Nanobody substitutions against 6-carboxyhexanoate--CoA ligase

A helix-borne lysine marked the binding site on 6-carboxyhexanoate--CoA ligase from Aquificota, lying between a largely hydrophobic pocket and a short polar loop. Every structure and binding outcome described here was computed, and none was measured.

Target sequence: MLLDRQIKELKKINQEIKKAGYNITPIIVGKFALTIYTQGMYPSNMISLLFPDIPLLEKVLKNLGFEKMGDFFVKEDIVVEVSKNFELITEGVFNQIEADGEIINVISLEDLLIDMMKQCVEGDETVCDLIKMLIKSYYSALDFHSIFRKAKDKRAVKKFREFQKSLYN

Starting nanobody: QVQLQESGGGLVQAGGSLRLSCKASGILSSFYMVTWYRQAPGKERELVALIAEDDKASTVDSVKGRFTISRDNVQNTVYLEMNNLKPEDTAVYYCNADRRFSIDAYWGQGTQVTVSS

Backbone model:
């Protein structure tokens, strides 16, 4: 399955980054983070990674057999995006999740929800429904105080309050 | 719902050209990435070309200079122009469209390309 092969490649990437002397491996962001949090329910064709040493990450990808295609690296049907969107990670906070025996670094659920909310406030009702589902599923683990502090767009704050409130109906 | 329909495949002699189309029944301009894949019998599916939401287009090295991906947001269609075709390009070609945070990935049913020597 594609997800199993994606995780296998991610394990190789993380191994090579650690061999290069880094204590922190790349942080998964974007739709693949959603794939991880939902245990594959919402698949992604692409693994999006943030890492401060971009030249090293690109070298590791090339050594693992990936071919550079702009900001993307491709091996067969596996696609890795080397993301430059560092503002997605706030306050240096990210989560560690076990996936198929590997500990992987992933954007916090709060920061992921804030990123997703950008699409919802622009009228994408499908993404709005997905945010509601995630809030319901992870209610006891979510730090709403953090979300309200970090979400700078007043439309986003209003939507988060509405979605939080709907849990009690 | 968005549906994708590939067309433009067929039988062509080596050195020939084909243009594949991937027509969407929804708004294609909202897609984060649109890709063409191919799969030959007994082989793994492989990505051939991609076009990102900022219209940056790329192809894999094995088809560089021969294949071009482009997008027409007015007609909701992505094209794969294939020139100087070789027998090793013989495969079923699939288009795939991905939205940044959509619930579903969208796939077409594929179109056969057969290149005779």
């Amino acid at each position: 399955m594609l997800l199993d092969r994606q995780i296998k490649e991610l394990k190789k990437i993380n191994q090579e980054i650690k061999k290069a002397g880094y204590n922190i491996t790349p942080i998964i962001v974007g739709k693949f983070a959603l794939t991880i949090y939902t245990q594959g329910m919402y698949p992604s064709n692409m693994i999006s990674l943030l890492f401060p040493d971009i030249p090293l990450l690109e070298k590791v990808l090339k050594n693992l057999g990936f071919e550079k295609m702009g900001d993307f690296f491709v091996k067969e049907d596996i696609v890795v995006e080397v993301s430059k969107n560092f503002e997605l990670i706030t306050e240096g906070v990210f989560n560690q999740i076990e996936a198929d025996g590997e500990i992987i670094n992933v954007i916090s659920l709060e920061d992921l929800l804030i990123d997703m909310m950008k699409q919802c406030v622009e009228g994408d009702e499908t993404v709005c429904d997905l945010i509601k589902m995630l809030i319901k599923s992870y209610y006891s683990a979510l730090d709403f105080h953090s979300i309200f502090r970090k979400a700078k767009d007043k439309r986003a704050v209003k939507k988060f309050r509405e979605f939080q409130k709907s849990l009690y109906n | 719902q968005v549906q994708l329909q590939e067309s433009g495949g067929g039988l062509v002699q080596a050195g020939g050209s084909l243009r594949l189309s991937c027509k969407a029944s929804g708004i294609l301009s909202s897609f984060y990435m649109v890709t063409w894949y191919r799969q030959a019998p007994g082989k793994e599916r492989e990505l051939v070309a991609l076009i990102a939401e900022d219209d940056k287009a790329s192809t894999v090295d094995s088809v560089k200079g021969r294949f071009t991906i482009s997008r027409d947001n007015v007609q909701n269609t992505v094209y794969l122009e294939m020139n100087n075709l070789k027998p090793e390009d013989t495969a079923v070609y699939y288009c795939n469209a991905d939205r940044r945070f959509s619930i579903d990935a969208y796939w077409g049913q594929g179109t056969q390309v057969t290149v005779s020597s």

Residues were numbered sequentially along each chain, without an antibody numbering scheme. In the starting model, binder F101 in CDR3 occupied the pocket beside that lysine, target K31. The other two CDRs and the framework covered target strands bearing M69, F72 and V74. Each candidate was made from, and compared with, the best design up to that point, termed the reference.

Candidate 1. Swapping S to G at position 58 in CDR2 left a weaker predicted binder. The serine had rested against target M69, which glycine hardly reached, and binder L47 lost its backbone hydrogen bond to target E76. Removing the side chain probably loosened the fit over the strands, despite new contacts elsewhere.

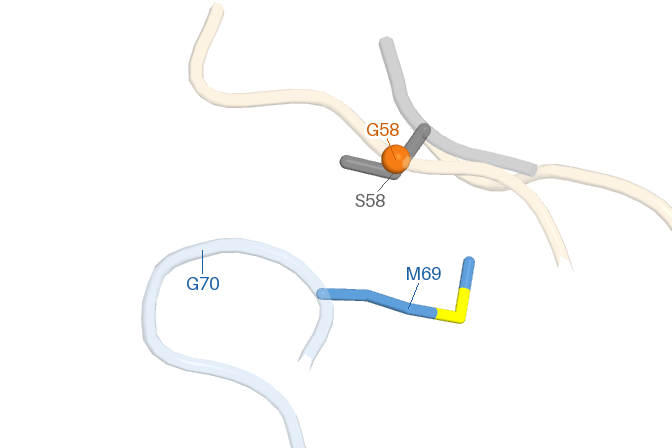
S to G at binder position 58 near target M69 and G70, with the old side chain gray, the new one orange and target residues blue. Dashes in these pictures mark polar contacts in a single prediction; only those that persist from model to model count as bonds in the text.

Candidate 2. With S to V at position 58 and A to S at position 105 in CDR3, the binder was predicted to underperform the reference by a wide margin. Valine kept contact with target M69, and the new serine hydrogen-bonded to target N45. However, binder M33 lost target F72 and binder L50 lost M69. The branched valine may have displaced these neighbors, but the two substitutions were not separated.

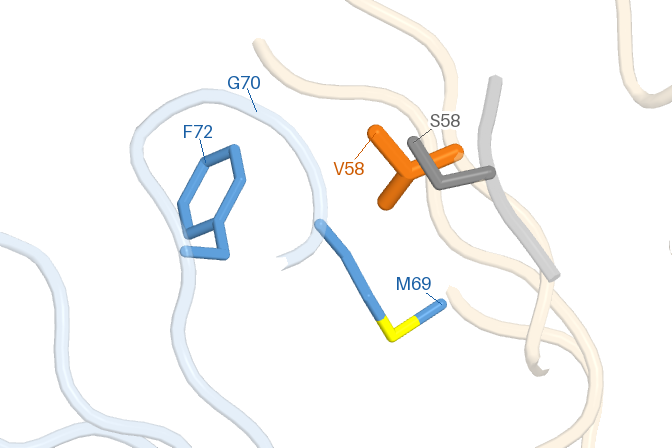
S to V at binder position 58, with target M69, G70 and F72.

Candidate 3. For D to R at position 98 and S to Y at position 102, both in CDR3, the computed verdict was strongly unfavorable. No reliable pose emerged. The aspartate had grazed target N45, and the serine had hydrogen-bonded to target K31. A positive charge near that lysine or a bulky ring replacing the serine could each have been responsible.

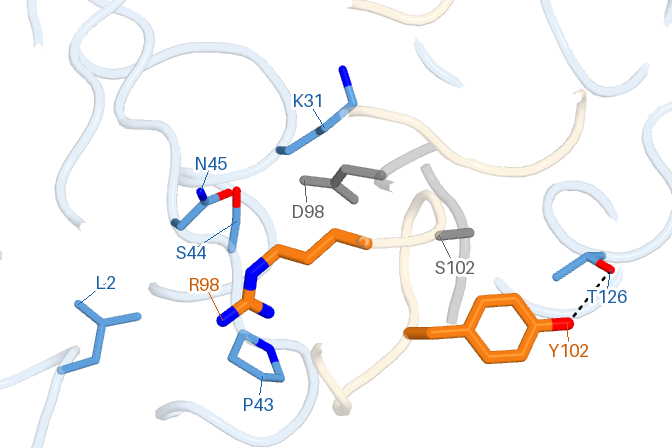
D to R at binder position 98 and S to Y at position 102, with target K31, S44, N45 and T126.

Candidate 4. The variant with D to E at position 98 had about the same predicted affinity as the reference. The longer side chain formed a salt bridge with target K31 and hydrogen bonds to target S44 and the backbone of N45. These contacts looked well matched but brought no clear gain, and the substitution was not retained.

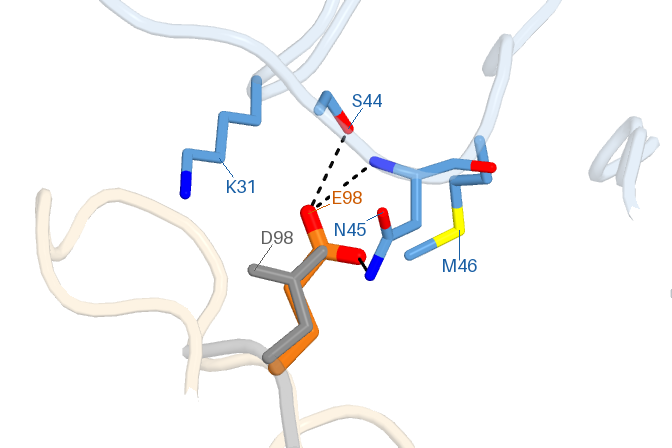
D to E at binder position 98, with target K31, S44, N45 and M46.

Candidate 5. Swapping N to R at position 96 in CDR3 produced a much weaker predicted binder. The asparagine had only brushed target N45, whereas arginine lay against it. The added contact did not explain the decline, although a large cation may have been hard to accommodate on the face approaching target K31.

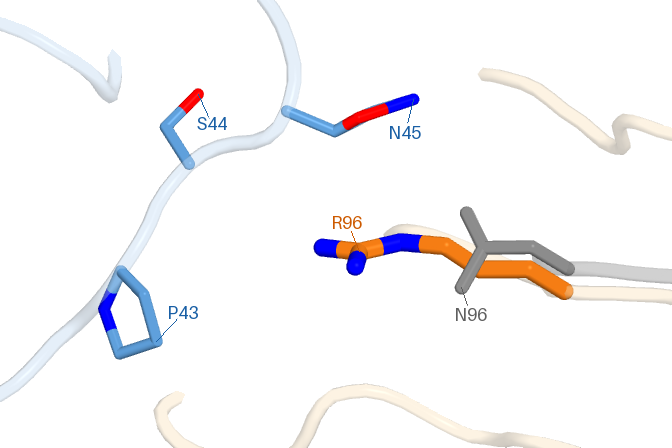
N to R at binder position 96, with target P43, S44 and N45.

Candidate 6. With L to Q at position 50 and K to E at position 56, both in CDR2, the modelled binder fell far below the reference. Glutamine still touched target M69 and F72, while position 56 had no stable contact in either form. Binder V60 also lost M69. A polar amide on this hydrophobic patch was a plausible cause, though the charge reversal could have contributed.

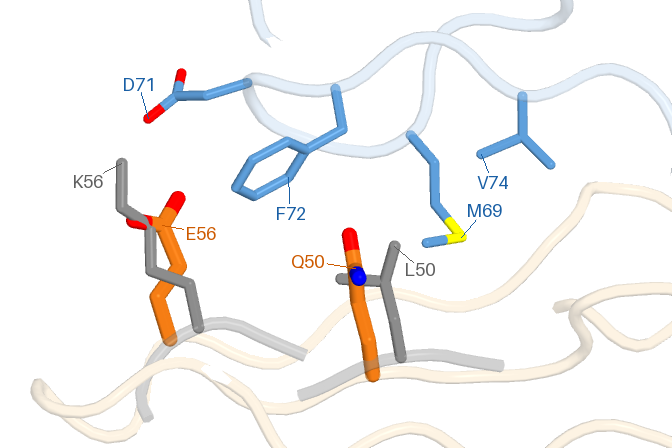
L to Q at binder position 50 and K to E at position 56, with target M69, D71, F72 and V74.

Candidate 7. For M to L at position 33 in CDR1, the predicted effect on binding was favorable. Methionine had contacted target M46 and F72, and leucine kept only F72. The shorter, less flexible side chain may have settled against the ring at a lower entropic cost. This candidate became the reference.

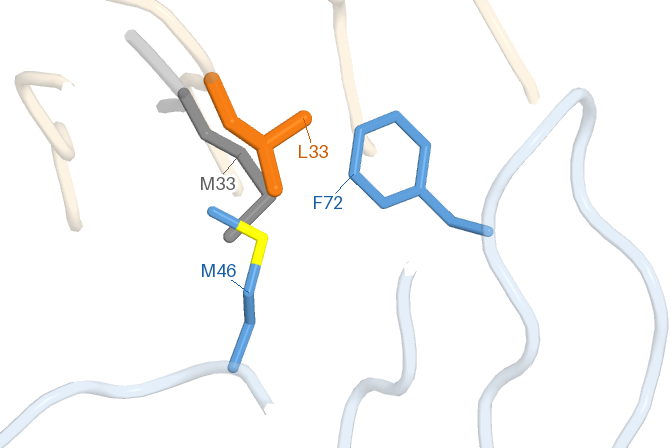
M to L at binder position 33, with target M46 and F72.

Candidate 8. The variant with R to I at position 99 in CDR3 had a far lower predicted affinity. The salt bridge to target D124 gave way to a backbone hydrogen bond with target K31. Nearby, binder F101, S102 and I103 lost contacts with target Q119, K31 and T126, respectively. This pattern suggested that the branched side chain had distorted the loop.

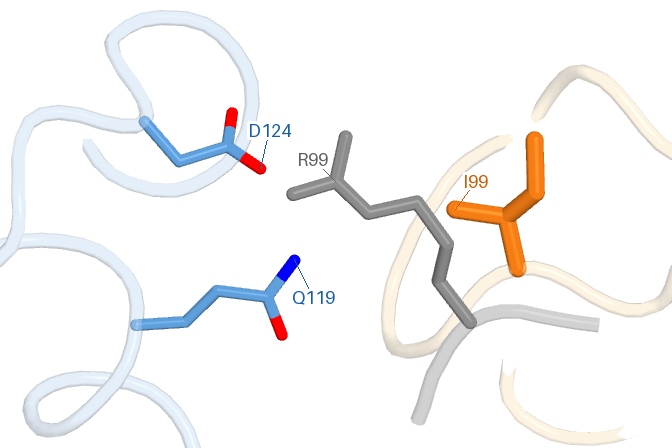
R to I at binder position 99, with target Q119 and D124.

Candidate 9. Swapping D to N at position 104 in CDR3 weakened predicted binding. Both residues made only marginal contact with target K31, and binder I103 gained contact with target L130. Losing a negative charge near the lysine may have removed an attraction that did not require close contact.

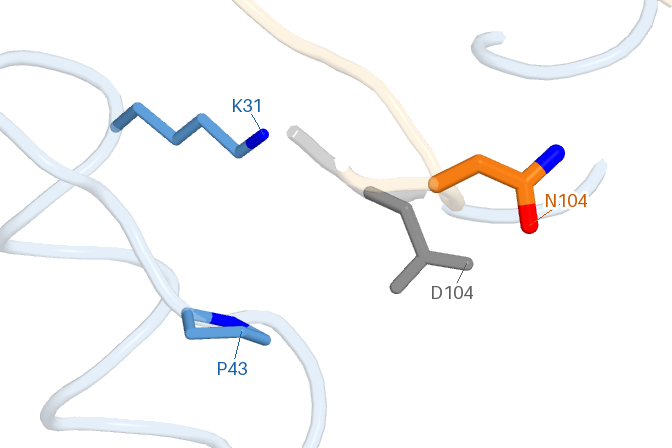
D to N at binder position 104, with target K31 and P43.

Candidate 10. With S to I at position 58, the binder was computed to underperform the reference severely. The complex could not be modelled with confidence. Together with the glycine and valine results, this suggested that the space beside target M69 suited a small side chain and had little room for a branched one.

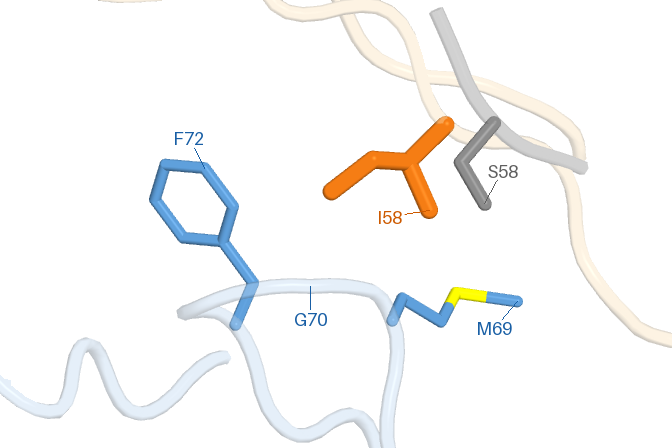
S to I at binder position 58, with target M69, G70 and F72.

Candidate 11. For S to T at position 102, the computed verdict was unfavorable. The serine side chain had hydrogen-bonded to target K31, whereas threonine did so through its backbone. A backbone hydrogen bond to target Q119 shifted from binder F101 to R100. The added methyl group may have nudged the loop out of position.

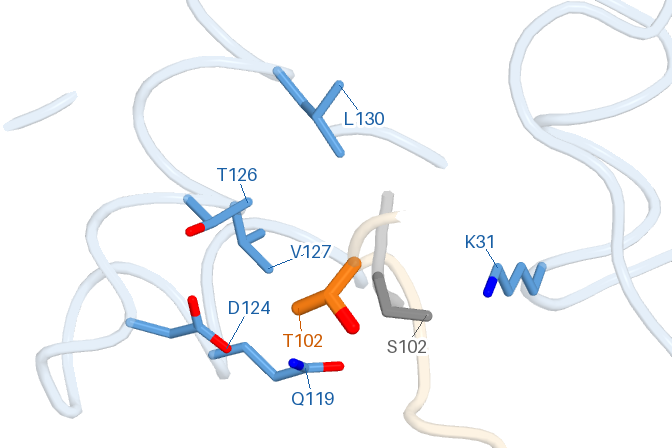
S to T at binder position 102, with target K31, Q119, D124 and T126.

Candidate 12. The variant with D to E at position 98 and R to G at position 99 had a higher predicted affinity. Glutamate again engaged target K31, S44 and N45. Glycine gave up the salt bridge to target D124, and binder F101 gained packing against target Q119. Because glutamate alone had been neutral in an earlier background, glycine may have freed the loop to exploit those contacts, but it was not tested alone. Both substitutions entered the reference.

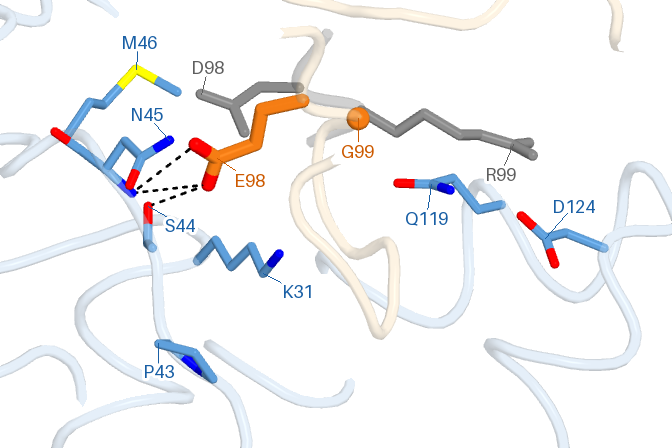
D to E at binder position 98 and R to G at position 99, with target K31, S44, N45, Q119 and D124.

Candidate 13. Swapping Y to L at position 32 in CDR1 and G to D at position 99 left a weaker predicted binder. Leucine kept target M46 but lost the tyrosine's packing and hydrogen bond with target E81. Aspartate brought a negative charge close to target D124, and the CDR3 contacts around target K31 rearranged. Either substitution could have accounted for the decline.

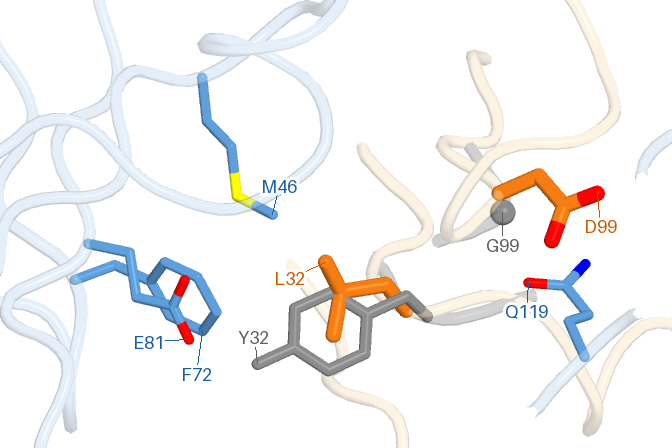
Y to L at binder position 32 and G to D at position 99, with target M46, F72, E81 and Q119.

Candidate 14. With V to L at position 34 in CDR1, the binder outperformed the reference in the prediction. Neither residue made steady contact with the target, but binder E98 gained a further hydrogen bond to target N45. The effect was presumably indirect, perhaps through internal packing that supported the loops. This candidate became the reference.

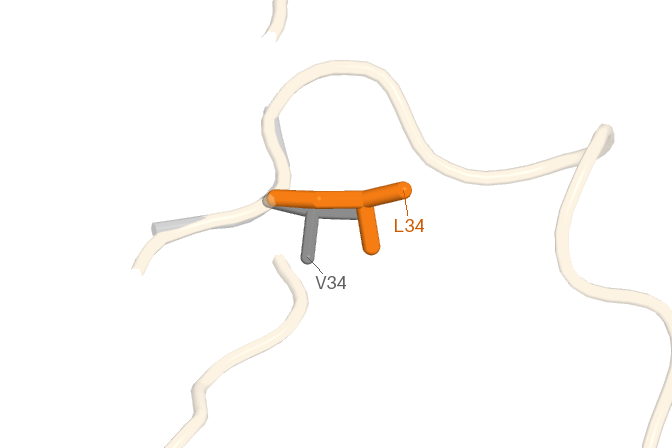
V to L at binder position 34, with no target residue near enough to be drawn.

Candidate 15. For E to D at position 98, the modelled effect on binding was unfavorable. Aspartate preserved the salt bridge to target K31 but lost the hydrogen bonds and packing along target S44 to M46. In this background, glutamate's extra methylene appeared necessary to reach both the lysine and the polar loop.

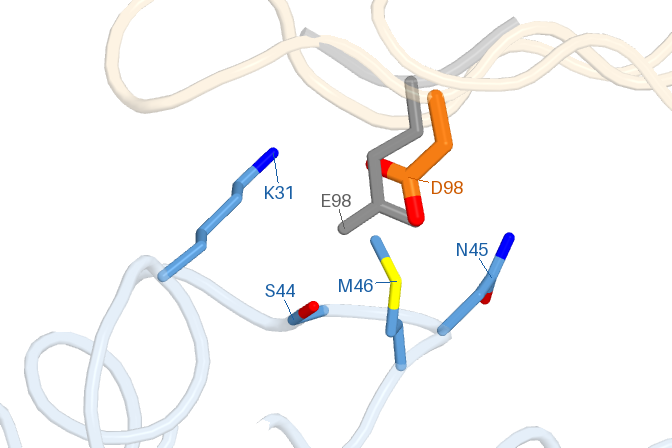
E to D at binder position 98, with target K31, S44, N45 and M46.

Candidate 16. The variant with I to S at position 103 in CDR3 matched the reference closely in predicted affinity. Isoleucine had leaned on target T126, and serine touched target Y42 instead. The hydrophobic side chain therefore seemed dispensable, but the reference was kept.

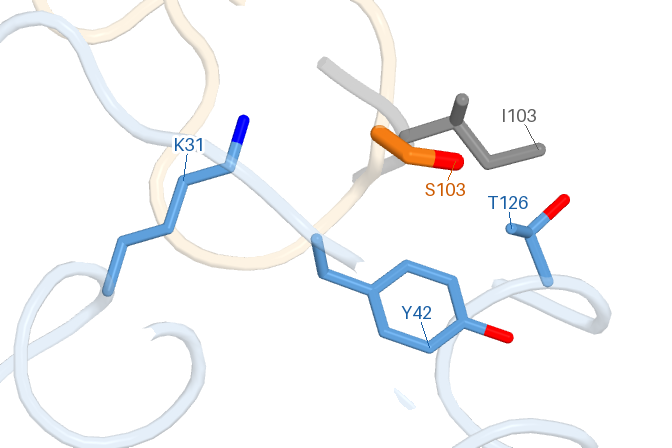
I to S at binder position 103, with target K31, Y42 and T126.

Candidate 17. Swapping I to Q at position 103 left a roughly equivalent predicted binder. Glutamine also exchanged target T126 for Y42, and packing against target Q119 passed from binder F101 to R100. The position appeared to tolerate varied size and polarity, and the reference again stood.

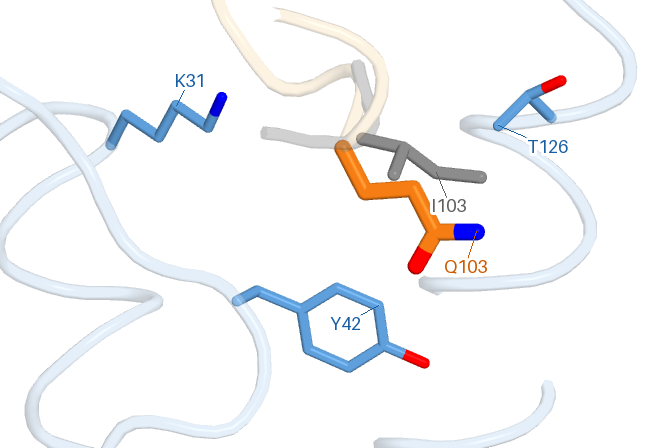
I to Q at binder position 103, with target K31, Y42 and T126.

The best design overall was candidate 14, which carried M to L at position 33, V to L at position 34, D to E at position 98 and R to G at position 99. Its interface was modelled with confidence, and it was predicted to bind far better than the starting nanobody.

Final sequence: QVQLQESGGGLVQAGGSLRLSCKASGILSSFYLLTWYRQAPGKERELVALIAEDDKASTVDSVKGRFTISRDNVQNTVYLEMNNLKPEDTAVYYCNAEGRFSIDAYWGQGTQVTVSS

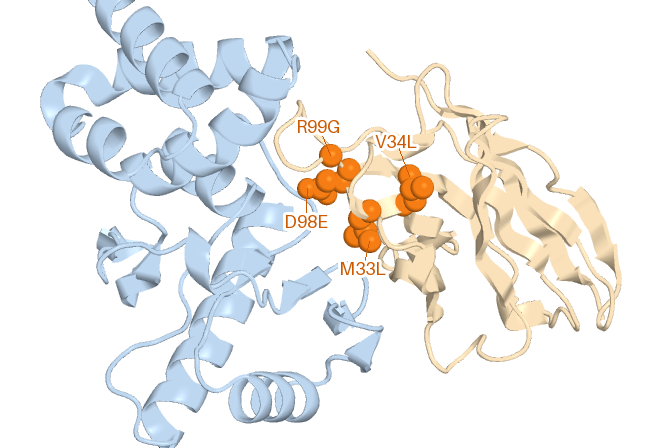
The final complex, with the target pale blue, the binder pale orange and the side chains that differ from the start shown as orange spheres.

Around target K31, the predictions favored an acidic, adaptable CDR3. Binder E98 linked the lysine to target S44 and N45, paired with glycine at position 99. Binder D104 added a salt bridge to the lysine in the final model, and serine was preferred at position 102. Binder F101, which was never varied, filled the pocket lined by target L112, M116 and V127.

Over target M69, F72 and V74, the favored design placed leucines at binder positions 33, 47 and 50 and a small serine at 58. Binder Y32 reached target E81, while leucine at binder position 34 helped without touching the target. Position 103 was permissive. The predictions disfavored glycine or branched residues at 58, arginine at 96, isoleucine at 99, threonine at 102, and shortening E98 or neutralizing D104. Glutamine at 50, arginine at 98, tyrosine at 102, leucine at 32 and aspartate at 99 were also suspect, though each was tested only alongside another substitution.